The starting design is a 64-residue minibinder that lays two helices against a bacterial protein, para-aminobenzoate/anthranilate synthase glutamine amidotransferase component II. All structures and binding outcomes here are computed predictions, with no affinity measurements behind them.

Target sequence: MILMIDNYDSFTYNLVQYLKCLKEEVLTYRNDSIGLEEIEKLKPDMIVLSPGPCTPNESGICKDIIKNFRTTPILGICLGHQTIGYSFGANIIKAKEPVHGKVSPIIHTNRGVFRNLPNPLKVTRYHSLIIEKESLPDFLEITAETIEGEIMGIRHKKYLIEGVQFHPESILTECGMDILKNFLVESKIKSK

Starting binder: QSKEEKLEELIEFFVVQARNFKADSDKVKADPGYEYAIDMAIMHYADLVELKKKIKEAIKEILQ

Co-folded model of the target and the binder:
Amino acid sequence: MILMIDNYDSFTYNLVQYLKCLKEEVLTYRNDSIGLEEIEKLKPDMIVLSPGPCTPNESGICKDIIKNFRTTPILGICLGHQTIGYSFGANIIKAKEPVHGKVSPIIHTNRGVFRNLPNPLKVTRYHSLIIEKESLPDFLEITAETIEGEIMGIRHKKYLIEGVQFHPESILTECGMDILKNFLVESKIKSK
Amino acid sequence: QSKEEKLEELIEFFVVQARNFKADSDKVKADPGYEYAIDMAIMHYADLVELKKKIKEAIKEILQ
């Protein structure tokens, strides 16, 4: 079963629908409605950290999840992605130009969630914050960037912990279902 | 995936997107200065427009 942490964002329901189309059971809790002990009892096969407003400091339990459940597959979307970077010591800074609902190309490494996908890839973005590239620790690899070099994807080199800055759950994102499927497939291999 | 299963999947996405659009639109009505809800409503509307197009295309493929 998949544990979805809702950071108070309506796109959480799009993510849930995509995962249901992939035949997954999803349990959804708001970031302030579940504790670490309850998550431990649930024993989720993977955890998804949704988009949301504000910063990683307002992401509720998400930082504690990343700290305490590192051997559980974790996928972070937008705010969730920023919270992963932040939890591992990267700075979260304002983007040069905030993005208010724009489809733009990204380039990727063909690794992790981007395995066997078109390159470049057109993705839906809305965010005012990004992970500062210069502060990214060596144990996080960059999996995708805008042409201008802004981080659009990260992956932990040891744990199955991955994030994307854009919205795979938007219908306007190319291969959004395949991005989620790629993470799901890898999570099942690592869980066995 | 059959053509009919693809159409049903698109309709399910449309229902979710329409609920999201209404939820964020209601937040904007309650607080017209809530920029996050405005941005979300605009994004959900754009997705609805694309889903309508995809549904029309899926129906056309069934009727071929």
């Amino acid at each position: 079963m998949i544990l979805m942490i809702d950071n108070y964002d309506s796109f959480t329901y799009n993510l849930v629908q995509y995962l249901k189309c992939l035949k997954e059971e999803v349990l959804t809790y708001r970031n302030d409605s579940i504790g670490l002990e309850e998550i431990e009892k649930l024993k989720p096969d993977m955890i998804v950290l949704s988009p949301g407003p504000c910063t990683p400091n307002e992401s509720g339990i998400c930082k504690d999840i990343i700290k305490n459940f590192r051997t559980t597959p974790i996928l972070g979307i937008c705010l969730g992605h920023q919270t992963i970077g932040y939890s591992f010591g990267a700075n979260i800074i304002k983007a040069k130009e905030p993005v208010h609902g724009k489809v733009s190309p990204i380039i990727h490494t063909n690794r992790g969630v981007f395995r066997n996908l078109p390159n470049p890839l057109k993705v839906t973005r809305y965010h005012s914050l990004i992970i500062e590239k210069e502060s990214l620790p060596d144990f996080l690899e960059i999996t995708a960037e805008t042409i201008e070099g802004e981080i659009m994807g990260i992956r932990h080199k040891k744990y199955l912990i991955e994030g994307v800055q854009f919205h795979p759950e938007s219908i306007l994102t190319e291969c959004g279902m395949d991005i989620l499927k790629n993470f799901l497939v890898e999570s099942k291999i690592k869980s066995k | 995936q059959s053509k009919e299963e693809k159409l049903e999947e698109l309709i399910e996405f449309f229902v979710v997107q329409a609920r999201n659009f209404k939820a964020d639109s209601d937040k904007v009505k309650a607080d017209p200065g809530y920029e996050y809800a405005i941005d979300m409503a605009i994004m959900h509307y754009a997705d609805l427009v694309e889903l309508k197009k995809k549904i029309k295309e899926a129906i056309k493929e069934i009727l071929q």

Binder helix 1 follows the target helix that runs from Ser10 to Cys21. Binder helix 2 crosses the target's Ser10 and Phe11, reaching Asp9, His100 and Tyr126 toward one end and the Ser170 to Leu172 loop toward the other. Each mutant is made from and compared with the baseline, the best design so far.

## Mutant 1: K54Q

K54Q, in helix 2, is predicted to be advantageous and enters the baseline. Lysine and glutamine both rest against target Ile171, while binder Asn20 gains a contact with target Tyr13. A neutral side chain may be the better neighbor for isoleucine.

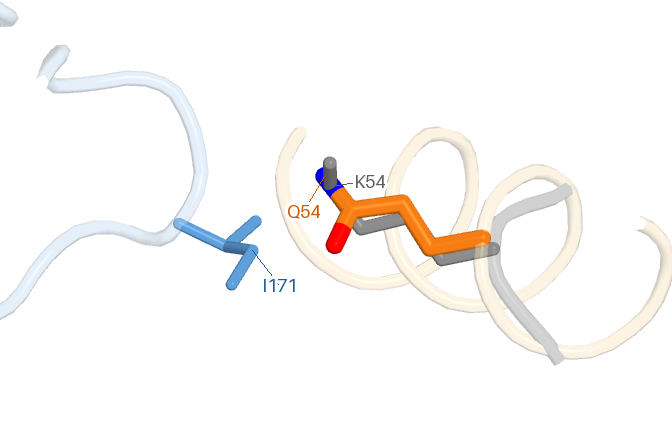
K54Q beside target Ile171, with the old side chain gray, the new one orange and the target blue. Only one of the repeated predictions is pictured each time, with dashes for its possible hydrogen bonds; the text goes by what most predictions agree on, which may be fewer bonds.

## Mutant 2: N20L

In helix 1, N20L is predicted to be damaging, so Asn20 stays. Asparagine hydrogen-bonds to target Asn14 and the Ser10 backbone, whereas leucine keeps only the Tyr13 contact. A bulky hydrophobic group probably fits this polar spot poorly.

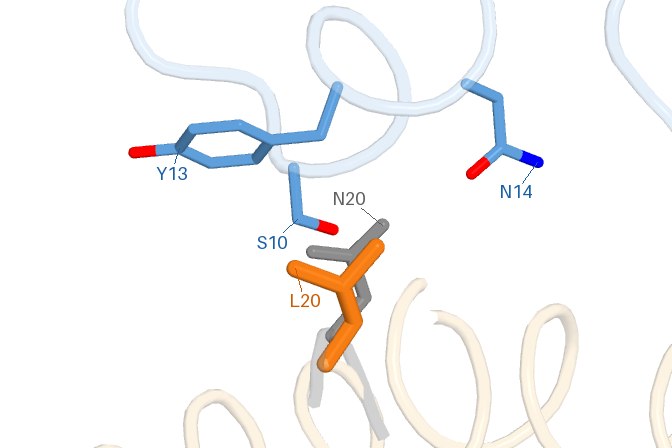
N20L with target Ser10, Tyr13 and Asn14.

## Mutant 3: H44L

H44L is predicted to be severely damaging and is dropped. In helix 2, His44 hydrogen-bonds to target Ser10 and lies against Phe11. With leucine, the binder cannot be placed reliably, suggesting that this site needs histidine's combination of a compact ring and polar atoms.

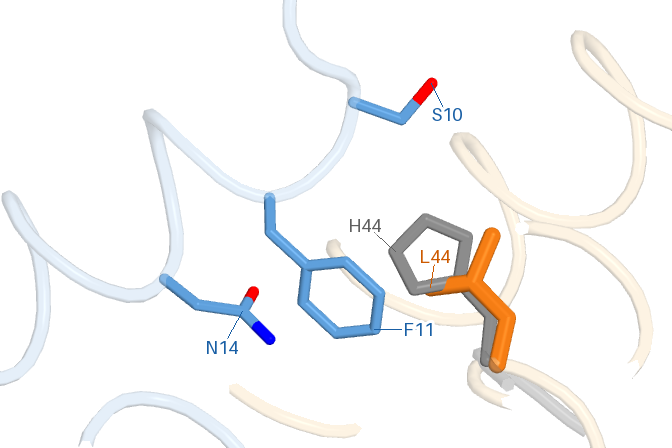
H44L with target Ser10, Phe11 and Asn14.

## Mutant 4: D47L

The prediction for D47L is also strongly damaging, and the baseline stands. One turn beyond His44, binder Asp47 hydrogen-bonds to target Ser170 and touches Ile171. Leucine cannot make that bond, which may be why no dependable binding mode emerges.

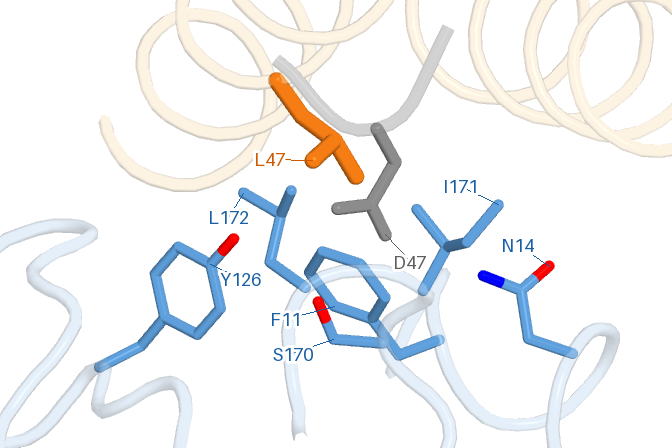
D47L with target residues including Ser170, Ile171 and Leu172.

## Mutant 5: F13E, V16A and H44W

Together, F13E, V16A and H44W are predicted to be severely damaging, and none is kept. In the baseline, Phe13 covers target Gln17, Tyr18, Cys21 and Met177, while Val16 meets target Tyr13, Asn14 and Gln17. The changes add charge and remove bulk along helix 1 while enlarging the ring beside target Ser10. The resulting complex is uncertain, and no single change can be blamed.

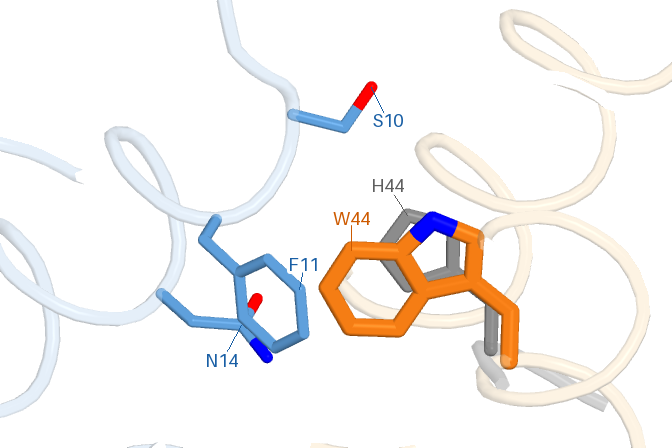
H44W with target Ser10, Phe11 and Asn14.

## Mutant 6: M40N

M40N, in helix 2, is predicted to be advantageous and is carried forward. Methionine lies against target Phe11 and Tyr126. Asparagine keeps the Phe11 contact and trades the other for a hydrogen bond to target Asp9, so a donor seems useful beside this carboxylate.

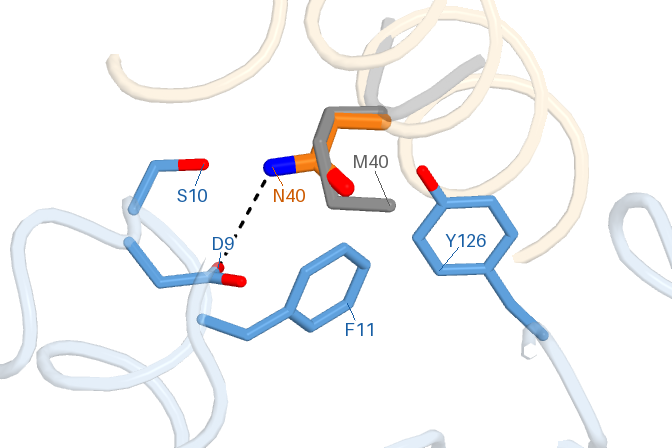
M40N with target Asp9, Ser10, Phe11 and Tyr126.

## Mutant 7: M43L

The helix 2 change M43L is predicted to be damaging, so methionine remains. It reaches target Phe11, Gly101, Thr124, Tyr126 and His167, whereas leucine misses Thr124 and His167. Both side chains are hydrophobic, but the shorter, branched one probably fills this pocket less well.

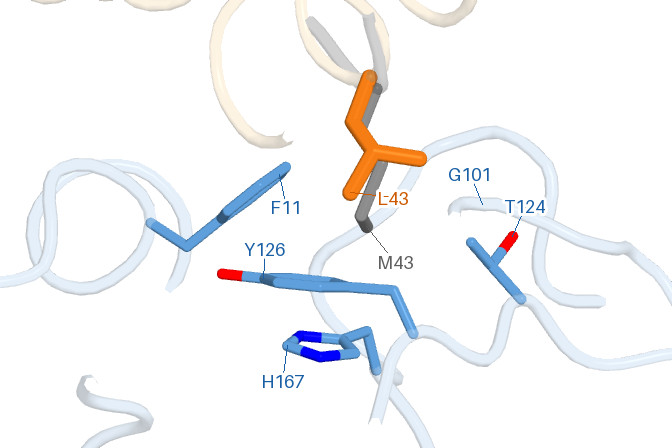
M43L with target Phe11, Gly101, Thr124, Tyr126 and His167.

## Mutant 8: D47V

D47V is predicted to be highly damaging and is set aside. Valine, like leucine, cannot replace aspartate's hydrogen bond to target Ser170, and the binder's placement again becomes unreliable. The two results point to a polar requirement here, despite the nearby target Ile171.

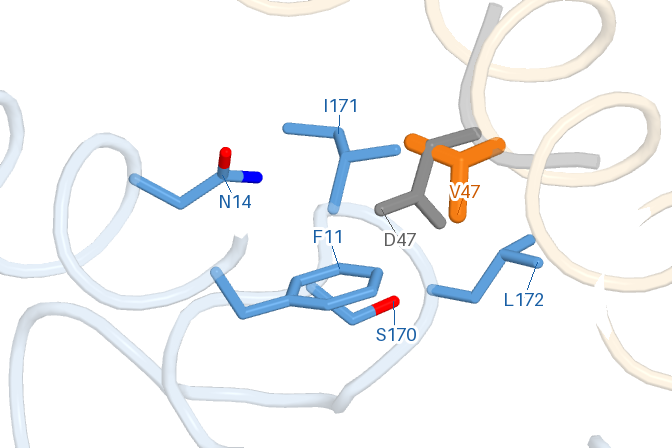
D47V laid onto the earlier design's pose, near target Ser170, Ile171 and Leu172.

## Mutant 9: D24Y

A strongly damaging outcome is predicted for D24Y, leaving the baseline unchanged. Late in helix 1, Asp24 hydrogen-bonds to target Ser10. The mutant gives no trustworthy complex, perhaps because a large ring cannot present its hydroxyl where the short carboxylate sits.

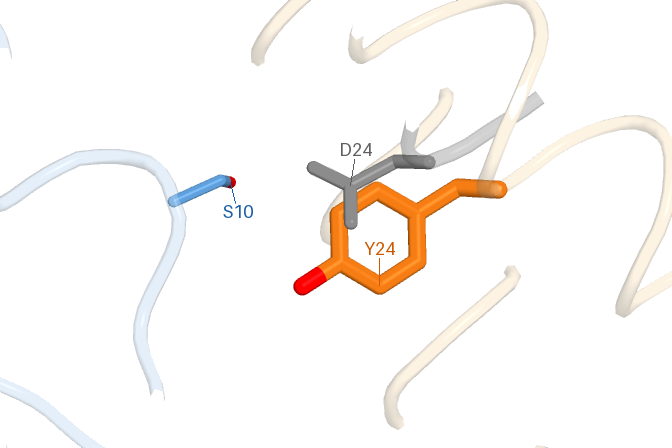
D24Y beside target Ser10.

## Mutant 10: Q54D

Q54D is predicted to be severely damaging, and glutamine is retained. Its only target contact is Ile171, which hardly explains why the mutant has no reliable fit. Aspartate is shorter, negatively charged and less favorable in helices, and any of these could contribute.

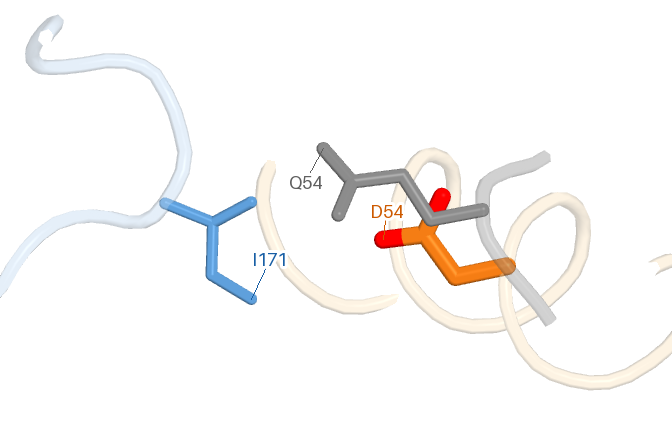
Q54D beside target Ile171.

## Mutant 11: E12G

In helix 1, E12G is predicted to be advantageous and joins the baseline. Glutamate at this stage leans on target Gln17, which glycine only grazes. That contact appears dispensable, but the contacts do not explain the gain.

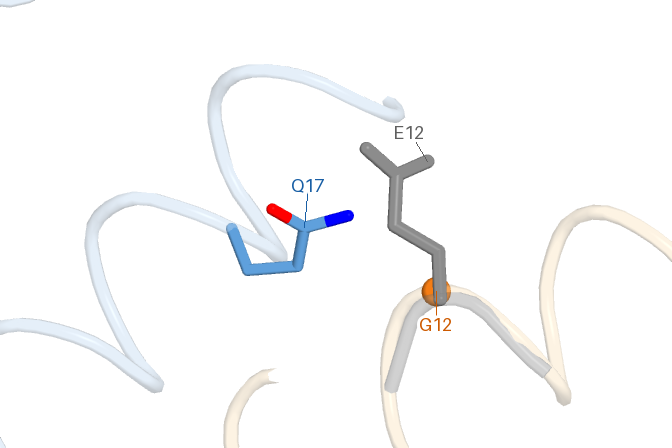
E12G beside target Gln17.

## Mutant 12: Q17S

The binder change Q17S is predicted to be advantageous and is kept. From helix 1, serine preserves glutamine's hydrogen bond to target Asn14, while binder Met43 loses touch with target His167. Making the bond with a shorter side chain may cost less conformational freedom.

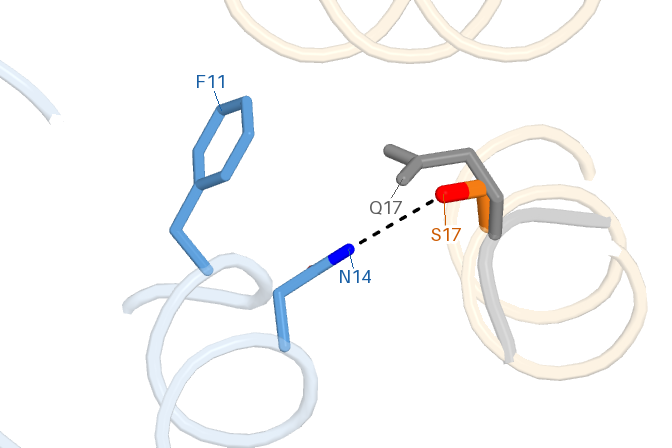
Q17S with target Phe11 and Asn14.

## Mutant 13: D39N

D39N is predicted to be tolerated, with no clear gain, so Asp39 stays in helix 2. Both residues hydrogen-bond to target His100 and touch Tyr126. Asparagine loses the packing against His100 but adds a backbone hydrogen bond to Tyr126. The negative charge appears unnecessary.

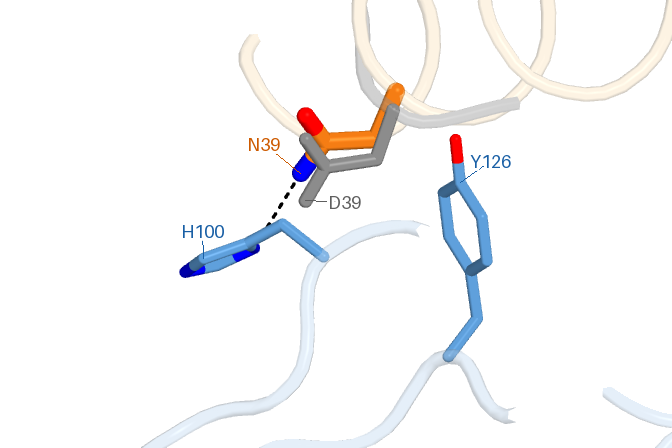
D39N with target His100 and Tyr126.

## Mutant 14: N40R

Also predicted to be tolerated is N40R, which comes out about level and is not adopted. Arginine replaces the hydrogen bond to target Asp9 with a salt bridge and keeps the Phe11 contact, while binder Met43 regains target His167. The cost of ordering a long side chain may offset the charge pairing.

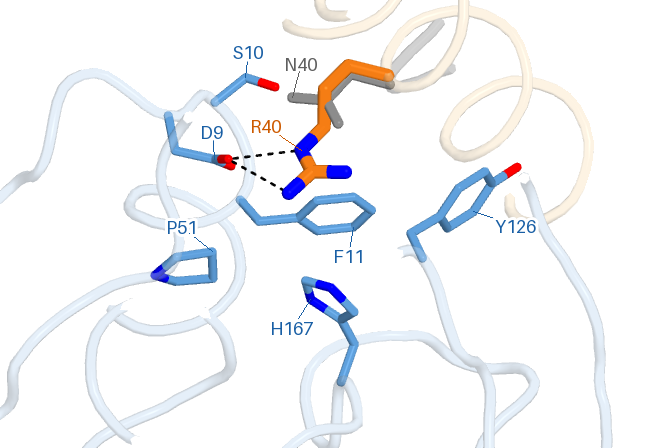
N40R with target residues including Asp9, Phe11 and His167.

## Mutant 15: E9N, F13I and N20G

The helix 1 combination E9N, F13I and N20G is predicted to be advantageous, and all three enter the baseline. Asn9 keeps glutamate's contact with target Cys21. Ile13 holds target Tyr18 and Cys21 but gives up Gln17 and Met177. Gly20 loses both of asparagine's hydrogen bonds and scarcely reaches target Ser10. Elsewhere, binder Glu5 gains a salt bridge with target Lys23. Smaller side chains may let the helix settle differently, but no one change can take the credit.

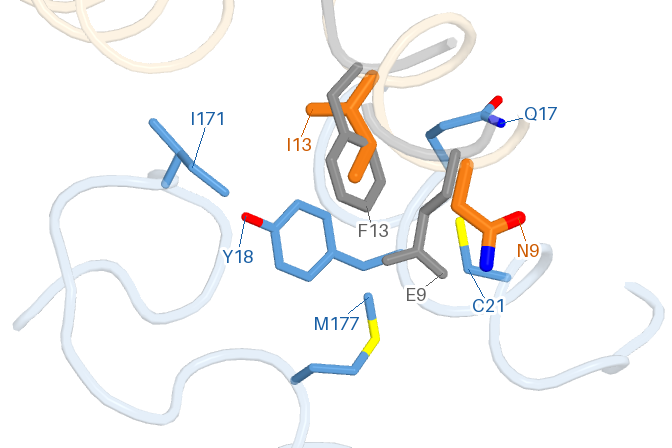
F13I and E9N with target Gln17, Tyr18, Cys21, Ile171 and Met177.

## Mutant 16: M43F

M43F is predicted to be tolerated but no better, so Met43 remains. Phenylalanine keeps target Phe11, Thr124 and Tyr126, loses Gly101, and adds His167 and Ser170. Binder Asp39 shifts its packing from target His100 to Tyr126 and gains a hydrogen bond there. Unlike leucine, the ring still reaches Thr124, suggesting that reach matters in this pocket.

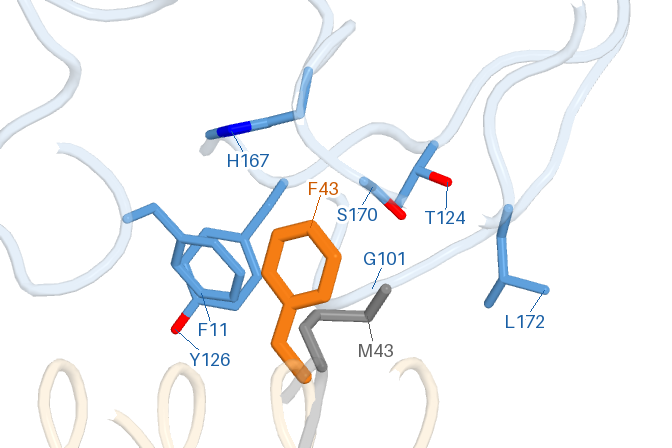
M43F with target residues including Phe11, Thr124, Tyr126 and His167.

## What the target favors

The best design overall carries E9N, E12G, F13I, Q17S, N20G, M40N and K54Q, and is predicted to be far better than the start.

Final binder: QSKEEKLENLIGIFVVSARGFKADSDKVKADPGYEYAIDNAIMHYADLVELKKQIKEAIKEILQ

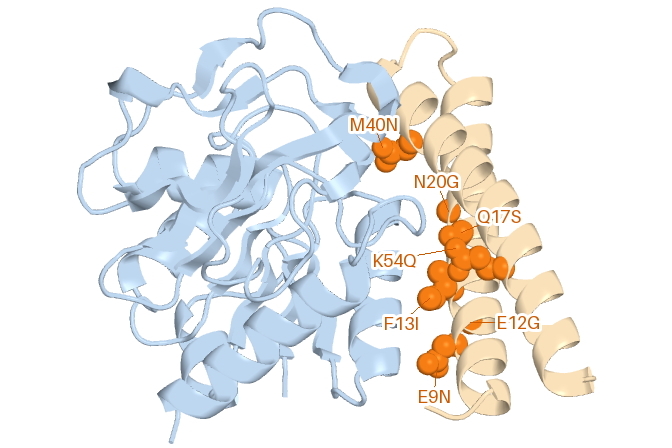
The final complex, with the target pale blue, the binder pale orange and the side chains that differ from the start as orange spheres.

The predictions favor keeping three polar anchors: binder Asp24 and His44 at target Ser10, and binder Asp47 at target Ser170. Beside them, position 43 prefers a hydrophobic side chain with reach, such as methionine or phenylalanine. Position 40 suits a partner for target Asp9, either asparagine or arginine, and position 39 accepts aspartate or asparagine opposite target His100. Against target Ile171, glutamine is the best residue tried at position 54.

Along helix 1, the favored design uses modest side chains, with Ile13 and Val16 for packing, Ser17 for the hydrogen bond to target Asn14, and glycine at 12 and 20. Of these, only the changes at 12 and 17 are tested alone. The predictions argue against leucine at 20 or 43, aspartate at 54, and hydrophobic or bulky replacements for the polar anchors.